# Side-chain swaps in a minibinder against a sigma-24 subunit

A methionine lay at the centre of the site, on a helix that mixed greasy side chains with acidic ones. The target was the ECF-subfamily sigma-24 subunit of RNA polymerase from Bacillus selenitireducens, and the binder was a 75-residue, three-helix miniprotein. Every structure and binding outcome described here was computed, not measured.

Target sequence: MDTKTFLSQAIWLDRLIQSKVEQQGRLKELALKVTTTYQDNPVQGGLRENSRMEASLVDLMALGEEINADIDRLIEVKQEIRRAVKTVDNLSYQPVLEMRYLDGRSWDDVAEIMSYDKRTVHRIHGRAIRELENKGVTKCH

Starting binder: DRRRRERRAALRLAEALVDFQSAFLQRRFQGKADSGDFPRLLYEFLNRFAPQFSDDEALAVQRIANRALRALLSR

Each round swapped binder residues in the current lead, meaning the best design up to that point, and was judged against it.

## Isoleucine in place of Val18

For isoleucine in place of Val18, predicted binding was higher. On the first helix, valine had rested against target Lys28 alone. Isoleucine also reached target Leu57 and Leu60, probably filling a greasy gap with its extra carbon. The swap was kept.

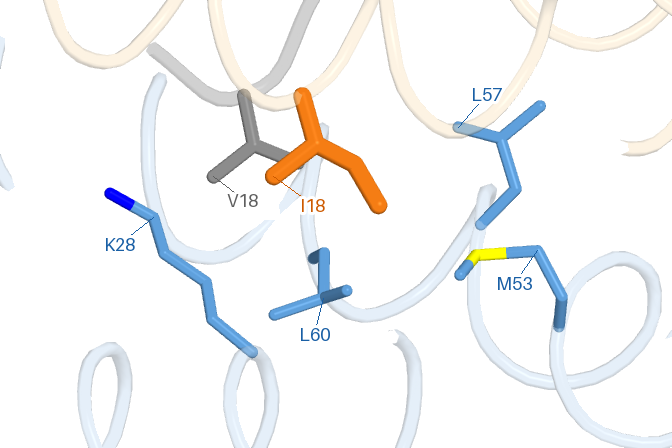
Isoleucine (orange) in place of Val18 (gray), with target Lys28, Leu57 and Leu60 (blue). Throughout, dashed lines are the polar contacts of just the one model drawn; the description keeps to bonds found in a majority of the models.

## Glycine in place of Leu11, glutamine in place of Ser35

Glycine in place of Leu11 with glutamine in place of Ser35 amounted to a large predicted loss, and the complex could not be modelled reliably. Leu11 had only grazed target Met53, while Ser35, on the second helix, had hydrogen-bonded to target Asn68 and Asp72. Glycine may have loosened the first helix, or glutamine may have been too long.

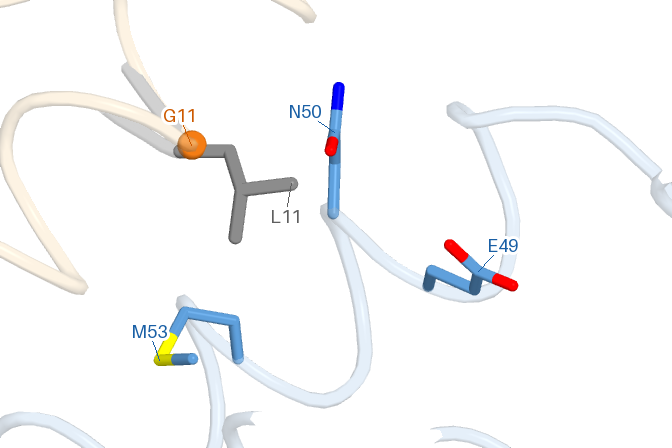
Glycine in place of Leu11, laid onto the earlier pose, with target Glu49, Asn50 and Met53.

## Leucine in place of Phe29

After leucine replaced Phe29, the binder showed a predicted gain in affinity. The first-helix ring had touched target Ile17, Val21 and Ile71, whereas leucine retained only Ile71, so the contacts did not explain the gain. The swap joined the current lead.

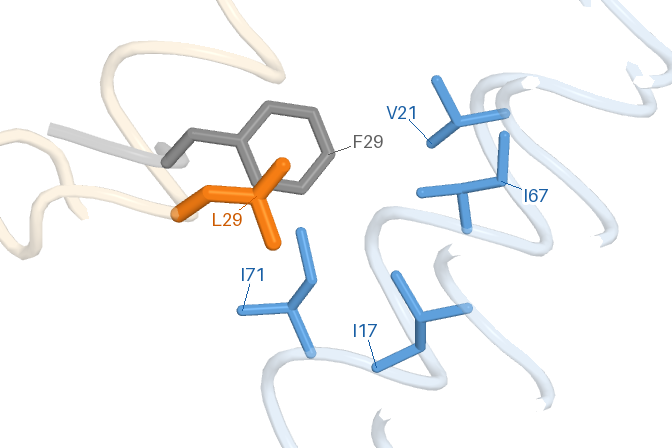
Leucine in place of Phe29, with target Ile17, Val21 and Ile71.

## Leucine in place of Ile64

With leucine in place of Ile64, modelled binding held steady. This third-helix position stayed against target Glu54 and traded target Met53 for Leu57, apparently an even hydrophobic exchange. Isoleucine was retained.

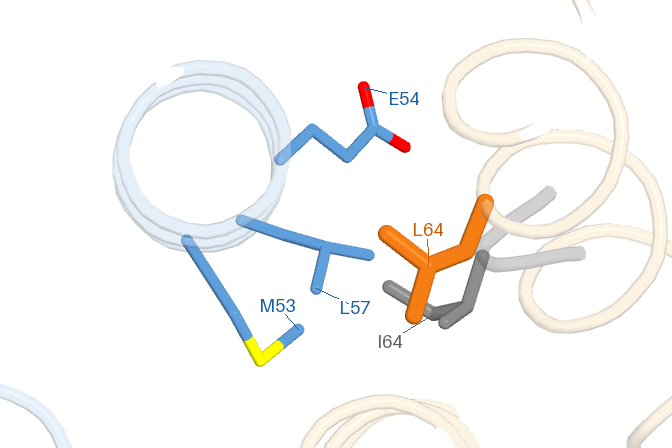
Leucine in place of Ile64, with target Met53, Glu54 and Leu57.

## Glutamine in place of Arg28

Glutamine in place of Arg28 sharply reduced predicted binding and left no trustworthy pose. From the first helix, arginine had hydrogen-bonded to the backbone and side chain of target Asn68, lain against target Ile71 and formed a salt bridge with target Asp72. Shorter and uncharged, glutamine presumably could not sustain that network.

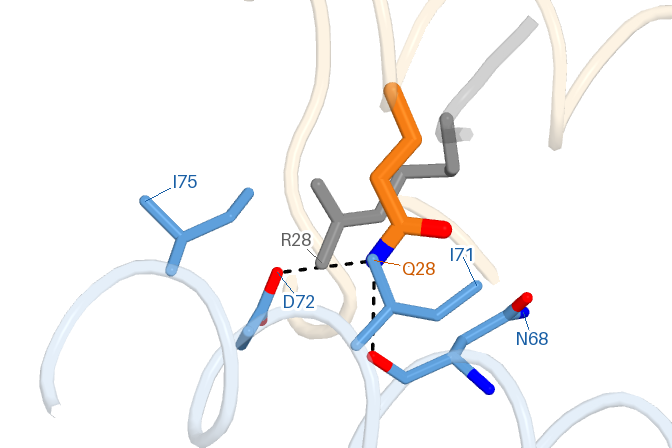
Glutamine in place of Arg28, with target Asn68, Ile71 and Asp72.

## Leucine in place of Gln21

With leucine in place of Gln21, predicted affinity fell steeply. Both side chains extended from the first helix to target Met61 and Gly64, but only glutamine could hydrogen-bond to the Met61 backbone. That bond may have held the helices in register, since binder Leu17 also lost target Leu57.

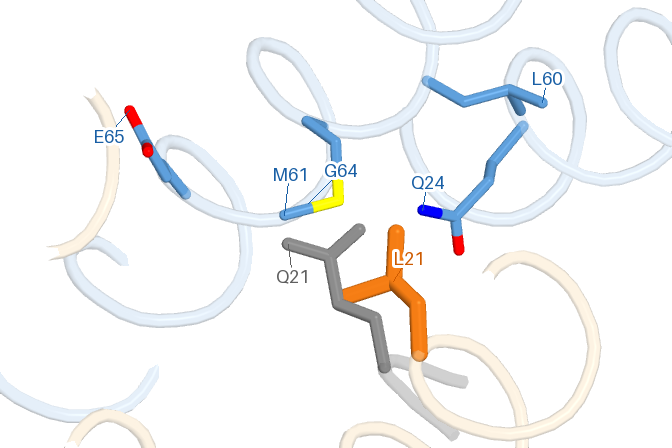
Leucine in place of Gln21, with target Met61, Gly64 and Glu65.

## Valine in place of Phe24

For valine in place of Phe24, computed binding was far lower. The first-helix ring had merely brushed target Asn68, and valine made no lasting contact. Binder Ser35, however, lost its backbone bond to Asn68, suggesting that the ring supported the binder's own shape.

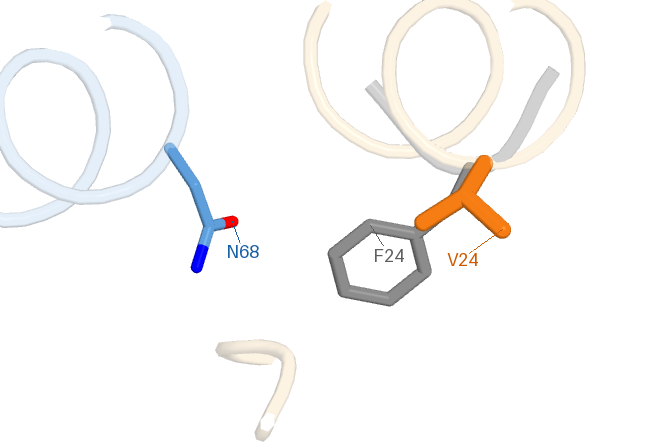
Valine in place of Phe24, with target Asn68.

## Proline in place of Ile18, serine in place of Arg67

Proline in place of Ile18 with serine in place of Arg67 was a predicted loss. Proline, which tends to distort helices, no longer reached target Leu57. On the third helix, serine gave up target Val58 and offered target Glu54 a hydrogen bond instead of a salt bridge. Either change could have been responsible.

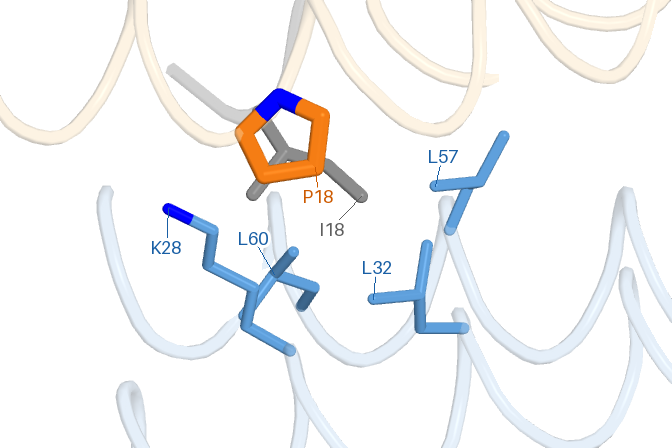
Proline in place of Ile18, with target Lys28, Leu57 and Leu60.

## Valine in place of both Ala71 and Leu72

After valine replaced both Ala71 and Leu72, the binder showed a large predicted gain in affinity. Late in the third helix, alanine had scarcely reached target Val58, whereas Val71 nestled against target Val58, Met61 and Ala62. Val72 stayed against target Glu65, which gained a hydrogen bond from binder Gln21. Closer packing was a plausible cause, although neither swap was tested alone. Both were carried forward.

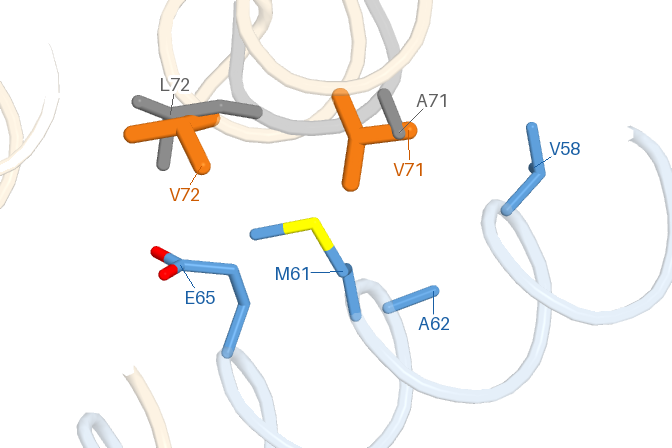
Valine in place of Ala71 and Leu72, with target Val58, Met61, Ala62 and Glu65.

## Asparagine in place of Gln21

With asparagine in place of Gln21, predicted binding weakened greatly. The shorter amide still touched target Met61 but lost the hydrogen bonds to its backbone and to target Glu65, along with contact with target Gly64. The position evidently needed reach as well as polarity.

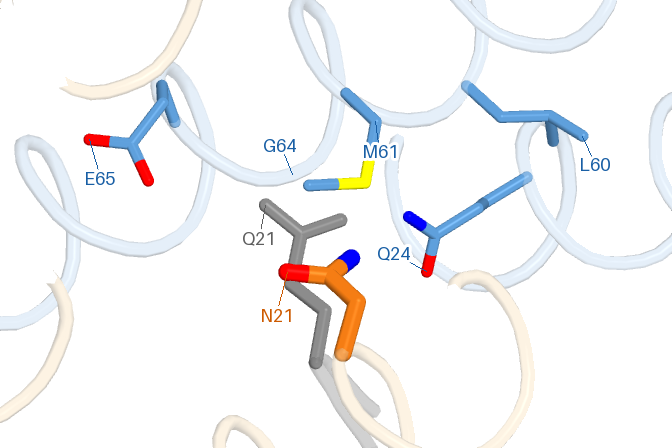
Asparagine in place of Gln21, with target Met61, Gly64 and Glu65.

## Alanine in place of Phe49

Alanine in place of Phe49 left predicted binding essentially as it was. Neither side chain engaged the target consistently from this second-helix position, which probably explained the tolerance. The swap was not adopted.

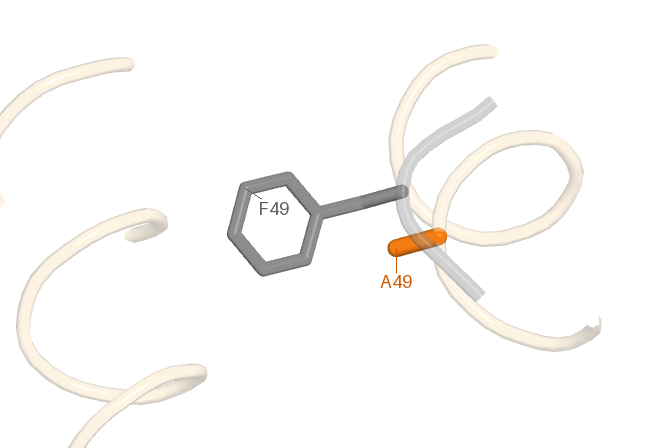
Alanine in place of Phe49, with no target residue close enough to draw.

## Alanine in place of Leu11

With alanine in place of Leu11, predicted affinity stayed about where it was. Leucine had by now settled against target Thr35, while alanine only skimmed target Met53. The bond from binder Gln21 to target Glu65 also lapsed, so neither it nor the Thr35 contact appeared essential. Leucine stayed.

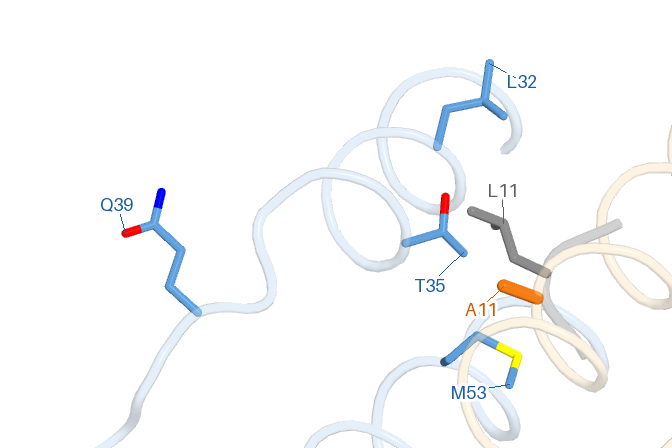
Alanine in place of Leu11, with target Thr35 and Met53.

## Asparagine in place of Gln21, glutamate in place of Arg48

For asparagine in place of Gln21 with glutamate in place of Arg48, modelled binding was far lower. Asparagine lost glutamine's hydrogen bonds and only brushed target Gln24, Leu60 and Gly64. Position 48, on the second helix, stayed clear of the target with either charge. The earlier result for asparagine alone was enough to account for the drop.

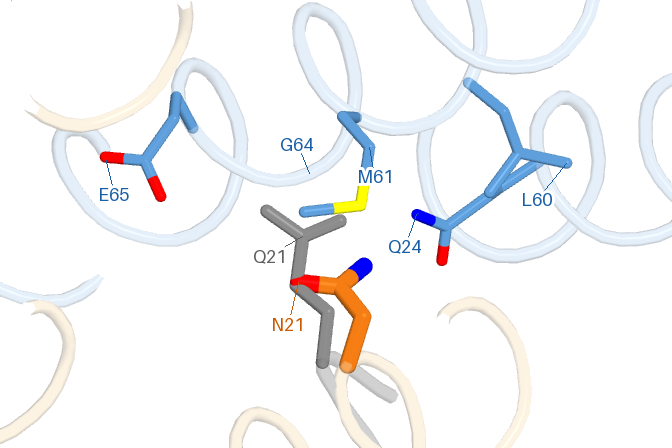
Asparagine in place of Gln21, with target Gln24, Leu60, Met61 and Gly64.

## Lysine in place of Arg63

Lysine in place of Arg63 proved neutral for predicted binding. It gave up arginine's packing against target Glu54 but preserved their salt bridge, suggesting that either positive side chain served on this part of the third helix. The current lead was unchanged.

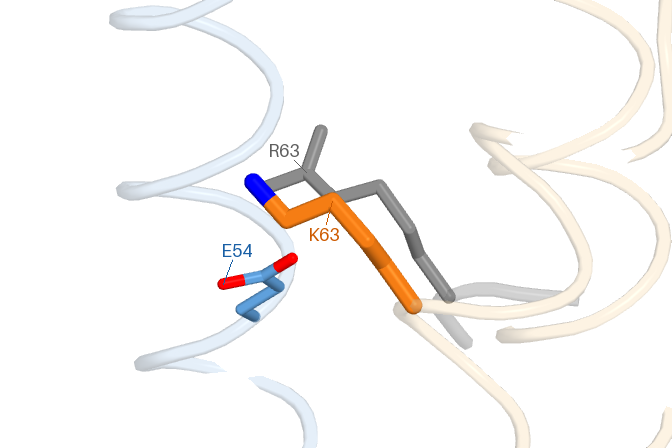
Lysine in place of Arg63, with target Glu54.

## Asparagine in place of Ser35

After asparagine replaced Ser35, the binder showed a predicted loss in affinity. Asparagine hydrogen-bonded to and pressed against target Asn68 and Asp72, but serine's backbone bond to Asn68 was gone. A small residue may have let the backbone approach more closely, which would also fit the earlier glutamine variant.

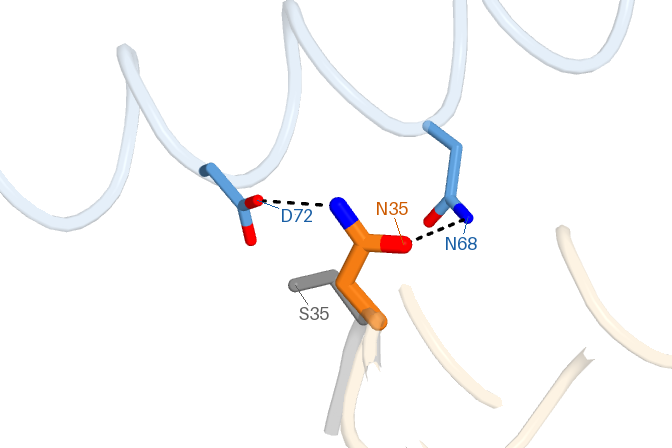
Asparagine in place of Ser35, with target Asn68 and Asp72.

## Asparagine in place of Ile18

With asparagine in place of Ile18, computed binding weakened. Contact with target Lys28 survived, but target Leu57 and Leu60 were lost, as might be expected of a polar amide facing a greasy patch.

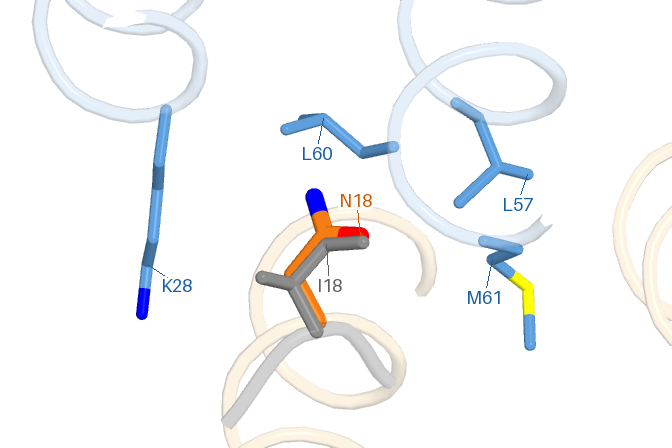
Asparagine in place of Ile18, with target Lys28, Leu57 and Leu60.

## Asparagine in place of Gln21, phenylalanine in place of Ala65

Asparagine in place of Gln21 with phenylalanine in place of Ala65 greatly reduced predicted binding, and no dependable pose emerged. Ala65, on the third helix, had not engaged the target. Losing glutamine's bond to the target Met61 backbone probably sufficed, and any further effect of the ring could not be separated.

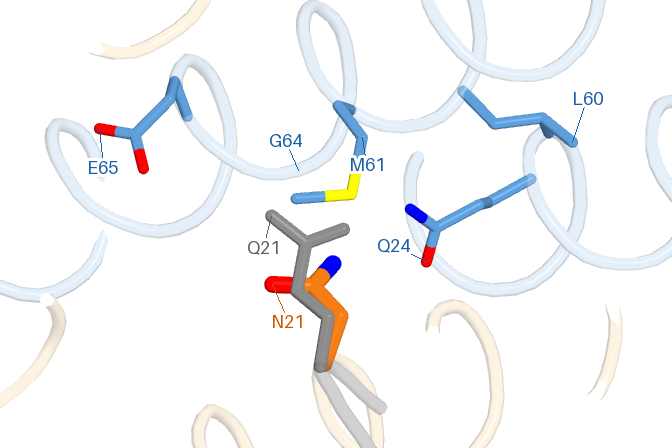
Asparagine in place of Gln21, with target Met61, Gly64 and Glu65.

## Threonine in place of Val71

With threonine in place of Val71, predicted affinity remained about level. Threonine lost target Val58 but still met target Met61 and Ala62, so its valine-like branched shape seemed sufficient despite the hydroxyl. Valine was retained.

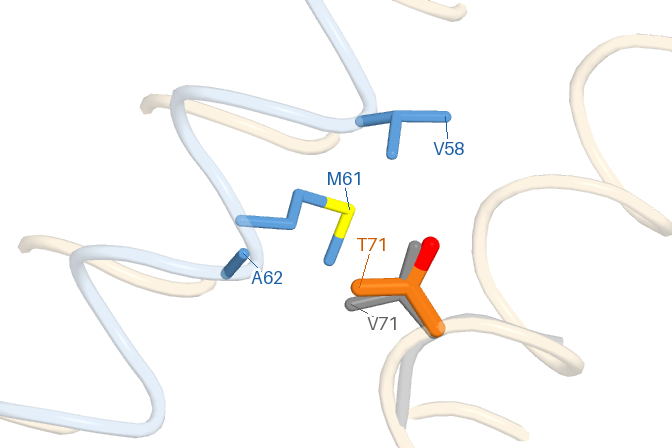
Threonine in place of Val71, with target Val58, Met61 and Ala62.

## Valine in place of Ile18, leucine in place of Val72

For valine in place of Ile18 with leucine in place of Val72, predicted binding was lower. Val18 fell short of target Leu60, while Leu72 kept target Glu65 and added target Met61. Binder Ser35 also lost its backbone bond to target Asn68. The decline matched the earlier preference for isoleucine, leaving the effect of position 72 unresolved.

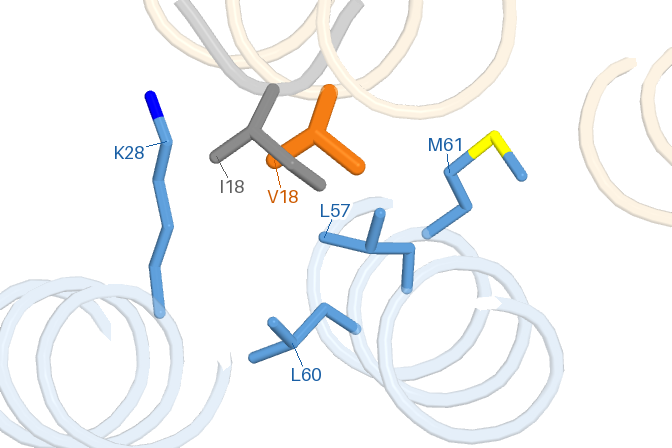
Valine in place of Ile18, with target Lys28, Leu57 and Leu60.

## What the predictions favored

The best design carried Ile18, Leu29, Val71 and Val72. It was predicted to bind far better than the starting binder, with a confidently modelled interface.

Final binder: DRRRRERRAALRLAEALIDFQSAFLQRRLQGKADSGDFPRLLYEFLNRFAPQFSDDEALAVQRIANRALRVVLSR

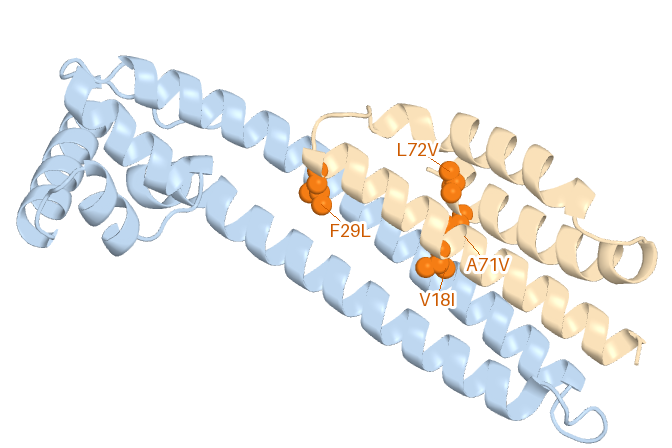
The final complex, with the target pale blue, the binder pale orange and the changed side chains as orange spheres.

The predictions favored precise polar anchors on the binder: Gln21 reaching the backbone of target Met61, and Arg28 and a small Ser35 engaging target Asn68 and Asp72. Around these, they favored moderately sized side chains: Ile18 against target Leu57 and Leu60, Leu29 against target Ile71, and valine or threonine at 71 against target Met61 and Ala62, alongside Val72. Either arginine or lysine at binder position 63 suited target Glu54, and positions 11, 49 and 64 tolerated the single swaps tried.

The changes to avoid, according to the models, were shortening Gln21 or making it greasy, trading Arg28 for a shorter neutral residue, enlarging Ser35, making position 18 smaller or polar, and shrinking Phe24, which mattered despite hardly touching the target.